# Shaping a minibinder for an Enterococcus Fido domain

A surface that mixes greasy and charged side chains poses a chemical problem: a binder must cover the hydrocarbon without stranding polar groups away from water. Here that surface belongs to a Fido domain-containing protein from Enterococcus, and the partner is a helical minibinder of 93 residues.

Target sequence: MNVAELDLVTRFVLEKKANLHGGIYHLTQVEMAYNSNRIEGSRISEKQTALIFENNILPPAESGEATKLDDIKETENHFKGFDYVIDHIEEPLSNDFIKELHRILKRGTTDENNPLTPVGEFKLVQNMIGFGYDEVETTAPEEVTEKMTELLAHYENSKKQSLVEIADFHVKYERIHPFADGNGRTGRLIMFKECLRHNIMPFVIKDVDREFYYRGLSNWGTENNYLLDTLGINQDMYEQFLKKMKFTGSVHQ

Starting binder: SAARDDMMEKLKQLAILLDAGAISLDDLPPDEAALIRRILDDPDNVTDEEIDRFLTIADRVLAANKRRVAEEGPFSADETLQLLYENFGRPPQ

Modelled complex:
């Protein structure tokens, strides 16, 4: 039996079941949760992320700063969101799928106790995006379901879902901004899922490179290569990670 | 059959752990190690009796590995950070 030739989705499932530490599943989980939460302002360090995953332990921050309880919960929830994505790789995107992923990501946070920030449901209050640039209005709350349904139908009815279509969905999803909070983490997990579903090398967007990612989001439509180059570099890095792990399989069969 | 499907799944789990060095067949009684090596070599040619014996052994080995990881913590956060650096080019934090 040659484990190097197992496809990536199969490797995630089996490594999780086998409780393999230091494998592709473990390192991807820690890297994704750390970077994706950090992009959204979490102060959980990579060491803390690793210990939460491995031992359910929160060590003191090396900086000495206090740790927010929601940040801890969102770290734990990201691991569950990743597992949900892996367990549902073949499922087409839908409003119900995206809402359930959001519910997992925000479960147990203080947003659950705030009627204006519903968890697992679309926003009730107008919000804004800017990604480091001038802020613009997103889709109004009363229009979100219609706009999301149209976006999903367009994406799922496309002849193919290449990296370009996945990036286009991600940007348009972010411009709708359908949730009160958690849009970024939800969107990045959806990108990872859809790469796997369509046999495309996935990627982890690094917090240290968030400015290139934000530039890419802001300029989509006028300069698409800002985002595509950023995603492509991270695909190359993920592929090199897999090669170092002696992986020779396809992404998905 | 359900038993054969279960054997194949656990065989893949053992293969992943063996390849990573997380377990070793040298830690098993020789007759059990030989059975696992034979099934890894030719999984399509296994009797129902061999499947049942394999499942008993595999369940024990997988459970022992899970307990060892939980009790000993074979990866500290420092080890995980080192692996992330080596594989993603990120320095330890």
């Amino acid at each position: 039996m040659n484990v190097a030739e197992l496809d990536l989705v199969t490797r995630f499932v089996l490594e999780k079941k086998a409780n393999l530490h230091g494998g592709i599943y473990h390192l991807t989980q820690v890297e994704m949760a750390y970077n994706s939460n950090r992009i959204e302002g979490s102060r959980i360090s990579e060491k803390q992320t690793a210990l939460i995953f491995e031992n359910n332990i929160l060590p003191p921050a090396e900086s000495g700063e206090a740790t927010k309880l929601d940040d801890i919960k969102e770290t734990e929830n990201h691991f569950k969101g990743f597992d949900y994505v892996i367990d549902h790789i073949e499922e087409p995107l839908s409003n119900d799928f995206i809402k359930e992923l959001h519910r997992i990501l925000k479960r147990g946070t203080t947003d659950e106790n705030n009627p204006l920030t519903p968890v697992g449901e679309f926003k009730l209050v107008q919000n804004m995006i800017g990604f480091g640039y001038d802020e613009v209005e997103t889709t109004a709350p009363e229009e979100v379901t219609e706009k999301m349904t149209e976006l999903l139908a367009h994406y799922e009815n496309s002849k193919k879902q290449s990296l370009v279509e996945i990036a286009d969905f991600h940007v348009k999803y972010e411009r709708i901004h359908p949730f009160a909070d958690g849009n970024g983490r939800t969107g990045r997990l959806i990108m990872f899922k859809e790469c796997l579903r369509h046999n495309i090398m996935p990627f982890v967007i690094k917090d240290v490179d968030r400015e290139f990612y934000y530039r890419g989001l802001s300029n989509w439509g006028t300069e698409n290569n800002y985002l595509l180059d950023t995603l492509g570099i991270n695909q190359d890095m993920y592929e090199q990670f897999l090669k170092k792990m002696k992986f020779t399989g396809s992404v998905h069969q | 059959s359900a038993a054969r499907d279960d054997m194949m799944e656990k065989l893949k789990q053992l293969a992943i752990l063996l390849d990573a060095g997380a377990i070793s067949l040298d830690d098993l009684p020789p007759d059990e190690a030989a059975l696992i090596r034979r099934i890894l070599d030719d999984p399509d040619n296994v009797t129902d009796e061999e499947i049942d014996r394999f499942l008993t052994i595999a369940d024990r080995v997988l459970a022992a590995n899970k307990r060892r990881v939980a009790e000993e913590g074979p990866f500290s956060a420092d080890e995980t950070l080192q692996l992330l650096y080596e594989n993603f080019g990120r320095p330890p934090q």

Every structure and every change in binding described here is computed, not measured. Replacements are always in the binder, and each variant is built on and compared with the best design so far, called the incumbent.

## Helices 1 and 2 at the target's N-terminal end

In helix 1, Ala20 rests against the target's Leu20; in helix 2, Leu40 makes a backbone hydrogen bond with the target's Met1. Does p.Ala20Leu/p.Leu40Met damage binding?

Prediction: It does; binding suffers. Both new residues keep those contacts, but binder Gln13 and Leu17 lose their packing on target Ala18 and Leu20, respectively. Extra bulk may displace helix 1, though neither replacement can be blamed individually.

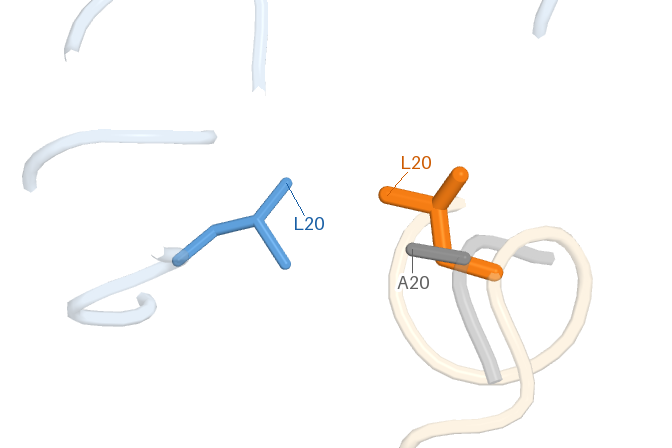
Close-up of p.Ala20Leu beside target Leu20, with the old side chain gray, the new one orange and target residues blue. Dashes in these pictures mark polar contacts in a single prediction; the text counts only contacts that most of the models share.

Met8, in helix 1, only grazes target Met1. Should p.Met8Phe have priority when choosing binders to make?

Prediction: No particular reason; binding is about the same. The ring finds no lasting partner, suggesting that this position lies outside the useful interface.

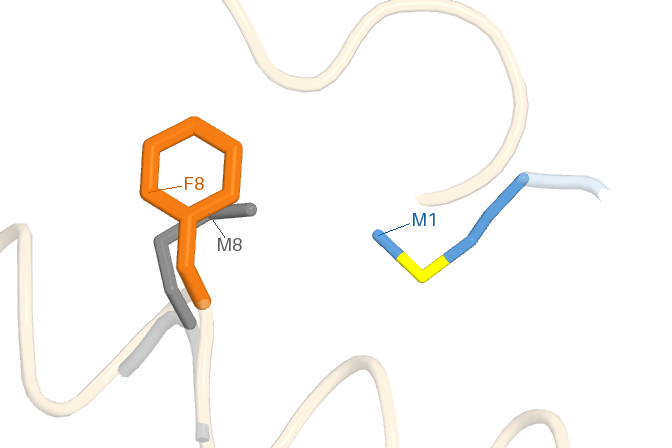
Close-up of p.Met8Phe with target Met1.

Ala15, also in helix 1, lies against target Met1. Can p.Ala15Val be ordered without worrying about losing binding?

Prediction: Yes, binding should hold steady. Valine reaches target Val3 as well as Met1, but the added hydrophobic contact is apparently too modest to matter.

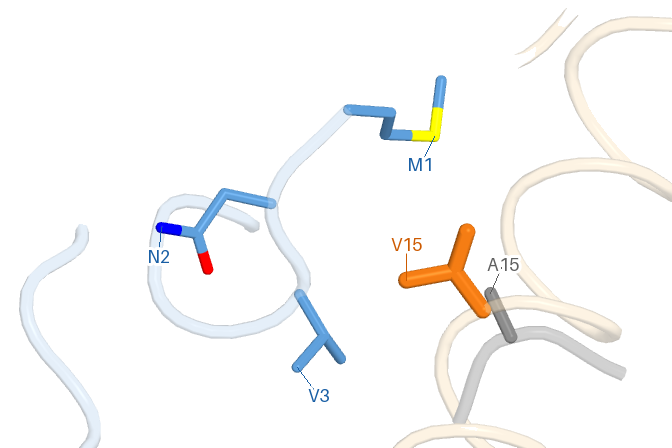
Close-up of p.Ala15Val with target Met1, Asn2 and Val3.

## Helix 4 against the target's helices

Ala77 sits against target Lys47 and Leu51. In which direction, if any, does p.Ala77Val move binding?

Prediction: Upward; binding improves, and this variant becomes the incumbent. Valine keeps the same partners and may fit more snugly against the leucine and the lysine's hydrocarbon stem. Other contacts shift too: binder Phe88 and Pro91 gain target Met237 and Tyr34, while binder Asp78 loses its salt bridge to Lys47.

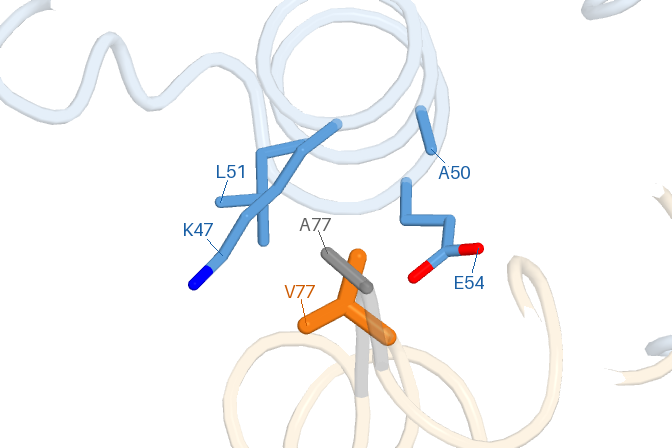
Close-up of p.Ala77Val with target Lys47, Ala50, Leu51 and Glu54.

Leu81 touches target Glu46 and Lys47, and Leu84 nestles against target Leu27, Val30 and Glu46. Does p.Leu81Arg/p.Leu84Phe bind less well than the incumbent?

Prediction: Yes, less well. Arginine makes no lasting contact despite the nearby glutamate, and phenylalanine keeps only Glu46. Lost hydrophobic packing is a likely cause, but the separate costs of the replacements are unknown.

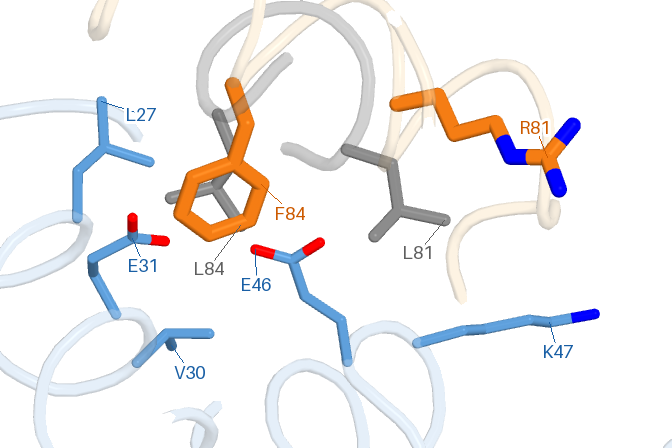
Close-up of p.Leu81Arg/p.Leu84Phe with target Leu27, Val30, Glu31, Glu46 and Lys47.

## Helices 1 and 3 along the target's first helix

Asp19, in helix 1, touches target Val3. Does p.Asp19Glu weaken binding?

Prediction: It doesn't; binding is stable. The longer acid keeps Val3 and forms a salt bridge with target Arg11. Such pairs often repay little more than the cost of shedding water, which may be the case here.

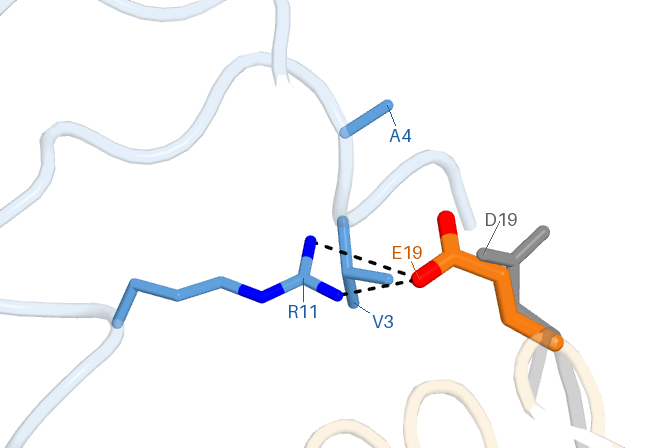
Close-up of p.Asp19Glu with target Val3, Ala4 and Arg11.

Asn65, in helix 3, hydrogen-bonds to the backbone of target Ala18 and Asn19. Does p.Asn65Leu deserve priority?

Prediction: No, deprioritize it; binding falls sharply. Leucine's side chain cannot form hydrogen bonds and merely brushes Ala18. The asparagine probably caps the end of the target helix, satisfying backbone groups that hydrocarbon would leave unpaired.

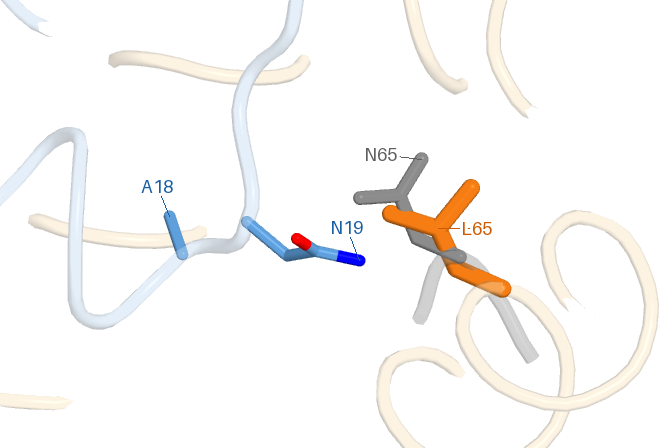
Close-up of p.Asn65Leu with target Ala18 and Asn19.

Ile16, in helix 1, fits against target Val3, Leu14 and Glu15. Can p.Ile16Leu be ordered without fear of weaker binding?

Prediction: Yes, binding should stay much the same. Leucine retains these partners and adds target Arg11, while binder Ala20 loses target Leu20. Either branched shape seems to suit this patch.

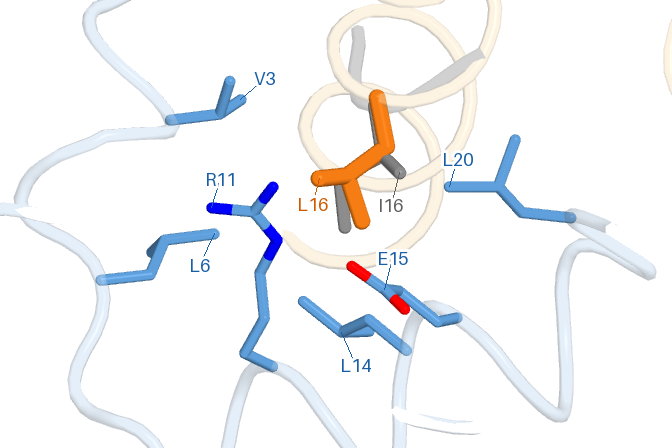
Close-up of p.Ile16Leu with target Val3, Leu6, Arg11, Leu14, Glu15 and Leu20.

Gln13, a turn earlier, lies against target Lys17 and Ala18. Which way, if at all, does p.Gln13Met shift binding?

Prediction: Upward; binding improves, so Met13 joins Val77 in the incumbent. Methionine keeps both partners and adds target Leu14, while binder Lys12 and Ile16 gain target Leu6. A flexible, nonpolar side chain probably suits this hydrocarbon surface better than an amide does.

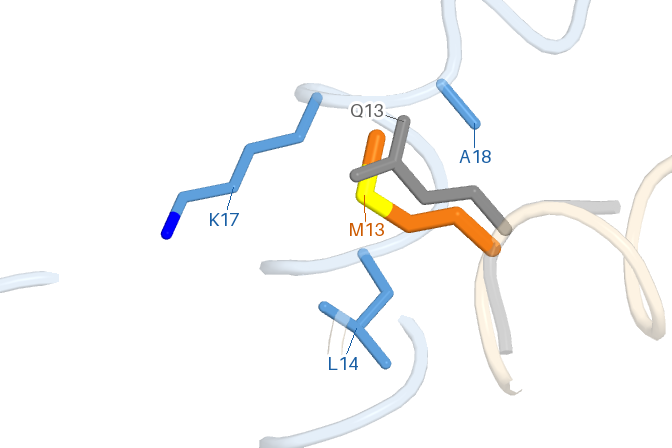
Close-up of p.Gln13Met with target Leu14, Lys17 and Ala18.

## The loop leading into helix 4

In the incumbent, neither Pro74 nor Phe75 holds a steady contact with the target. Does p.Pro74Gly/p.Phe75Leu bind less well?

Prediction: No, it binds better, and both replacements are carried forward. The backbones of both new residues hydrogen-bond to target Glu54, which binder Thr80 releases, and Leu75 leans on target His21. Glycine supplies flexibility and a backbone NH that proline lacks, so the loop may settle more easily, but the credit belongs to the pair.

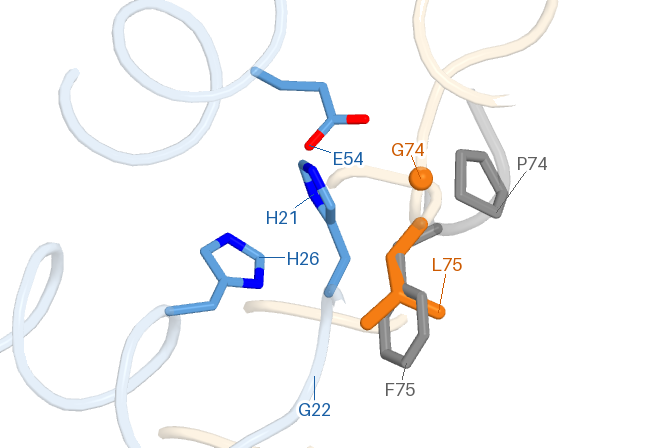
Close-up of p.Pro74Gly/p.Phe75Leu with target His21, Gly22, His26 and Glu54.

## The edges of the interface

Asp19, in helix 1, now only skims target Val3. Does p.Asp19Ser harm binding?

Prediction: It doesn't; binding is stable. Serine has no persistent target contact. Together with the glutamate variant, this suggests that neither length nor charge matters much here.

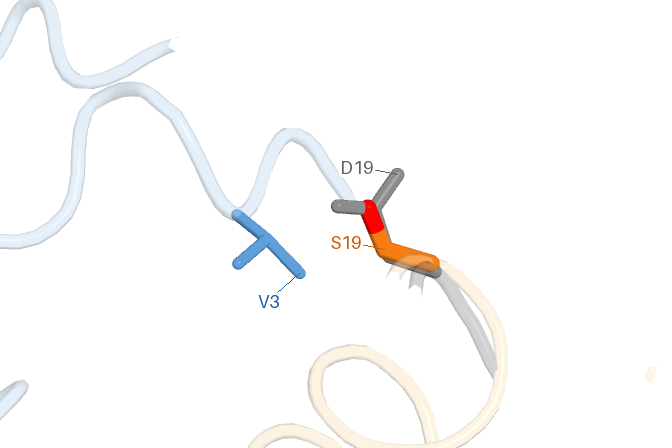
Close-up of p.Asp19Ser with target Val3.

Asn87, in helix 4, rests on target Phe241. Should p.Asn87Tyr be prioritized?

Prediction: No particular reason; binding is essentially unchanged. Tyrosine spreads over target Leu27, Phe241, Lys244 and Met245. However, binder Pro91 loses its packing and Leu75 its hydrogen bond, which may offset the extra coverage.

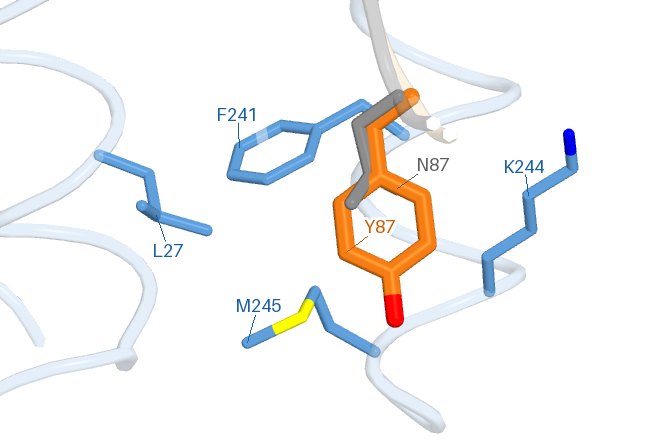
Close-up of p.Asn87Tyr with target Leu27, Phe241, Lys244 and Met245.

Leu75, in the loop, touches target His21 and bonds through its backbone to target Glu54. Can p.Leu75Glu be ordered without sacrificing binding?

Prediction: Yes, binding should hold steady. Glutamate keeps neither contact, and binder Gly74 also lets go of Glu54, while binder Asn65 and Lys66 engage target Asn19. This may be compensation, or the loop contacts may explain little of the earlier gain.

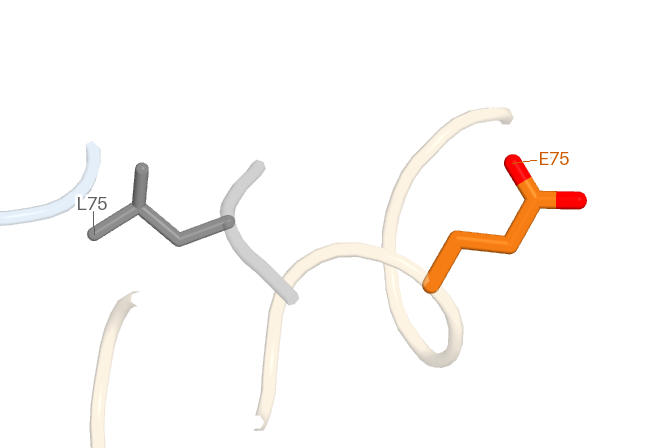
Close-up of p.Leu75Glu, with the old binder laid onto the new pose and no target residue near enough to draw.

Pro91, in the C-terminal tail, lies on target Tyr34 and Glu46. In which direction, if any, does p.Pro91Lys move binding?

Prediction: There is no clear change. Lysine finds no stable partner, and binder Pro92 leaves target Val208. The tail's packing therefore seems dispensable.

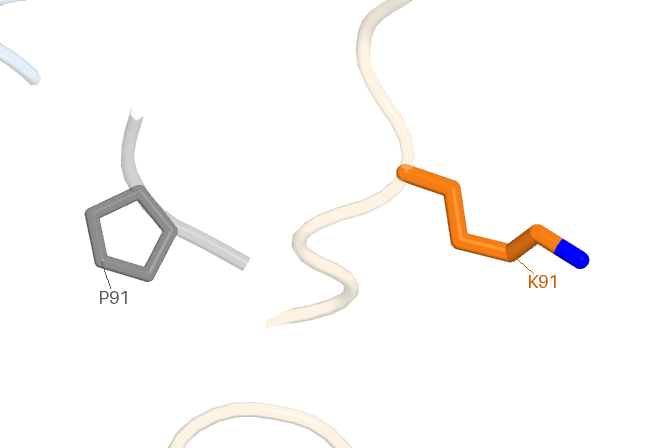
Close-up of p.Pro91Lys, with the old binder laid onto the new pose and no target residue near enough to draw.

Val77, in helix 4, still meets target Lys47 and Leu51. Does p.Val77Ala bind less well than the incumbent?

Prediction: No, about as well, so the incumbent stays. Alanine keeps both partners, and binder Asp78 regains its salt bridge to Lys47. Valine's earlier advantage may depend on the surrounding sequence; the contacts do not settle why it fades.

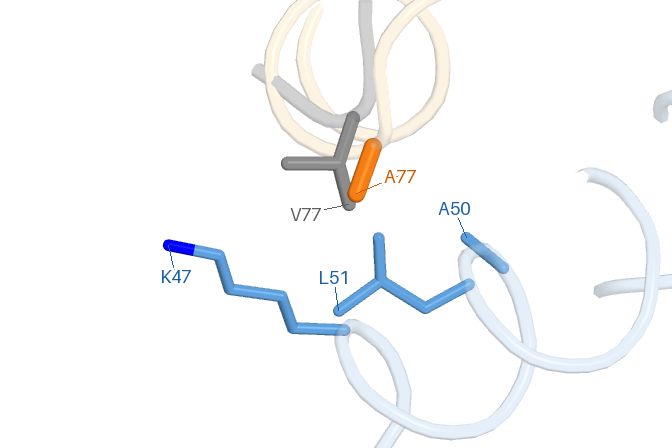
Close-up of p.Val77Ala with target Lys47, Ala50 and Leu51.

## The whole interface

The best design carries p.Gln13Met/p.Pro74Gly/p.Phe75Leu/p.Ala77Val. It is predicted to bind far better than the starting binder, with a confidently modelled interface.

Final binder: SAARDDMMEKLKMLAILLDAGAISLDDLPPDEAALIRRILDDPDNVTDEEIDRFLTIADRVLAANKRRVAEEGGLSVDETLQLLYENFGRPPQ

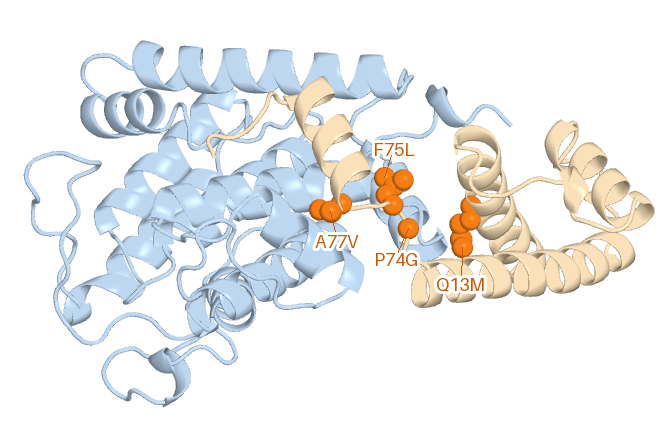
The final complex, with the target pale blue, the binder pale orange and side chains that differ from the start as orange spheres.

The predictions favor hydrophobic packing in two regions, with a polar anchor in helix 3. In binder helix 1, they favor methionine at 13 and isoleucine or leucine at 16, around target Leu14. At binder position 65, they strongly favor asparagine over leucine, probably for its hydrogen bonding to the target backbone.

In binder helix 4, they favor keeping Leu81 and Leu84, with valine or alanine at 77. Binder Phe88 also sits against target Tyr238 and Phe241, although no variant tests it. The preceding loop does well with Gly74 and either leucine or glutamate at 75. Binder positions 8, 15, 19, 87 and 91 tolerate the replacements tried without a predicted gain.

The changes to avoid are leucine at 65 and the pairs p.Ala20Leu/p.Leu40Met and p.Leu81Arg/p.Leu84Phe, each of which is predicted to weaken binding.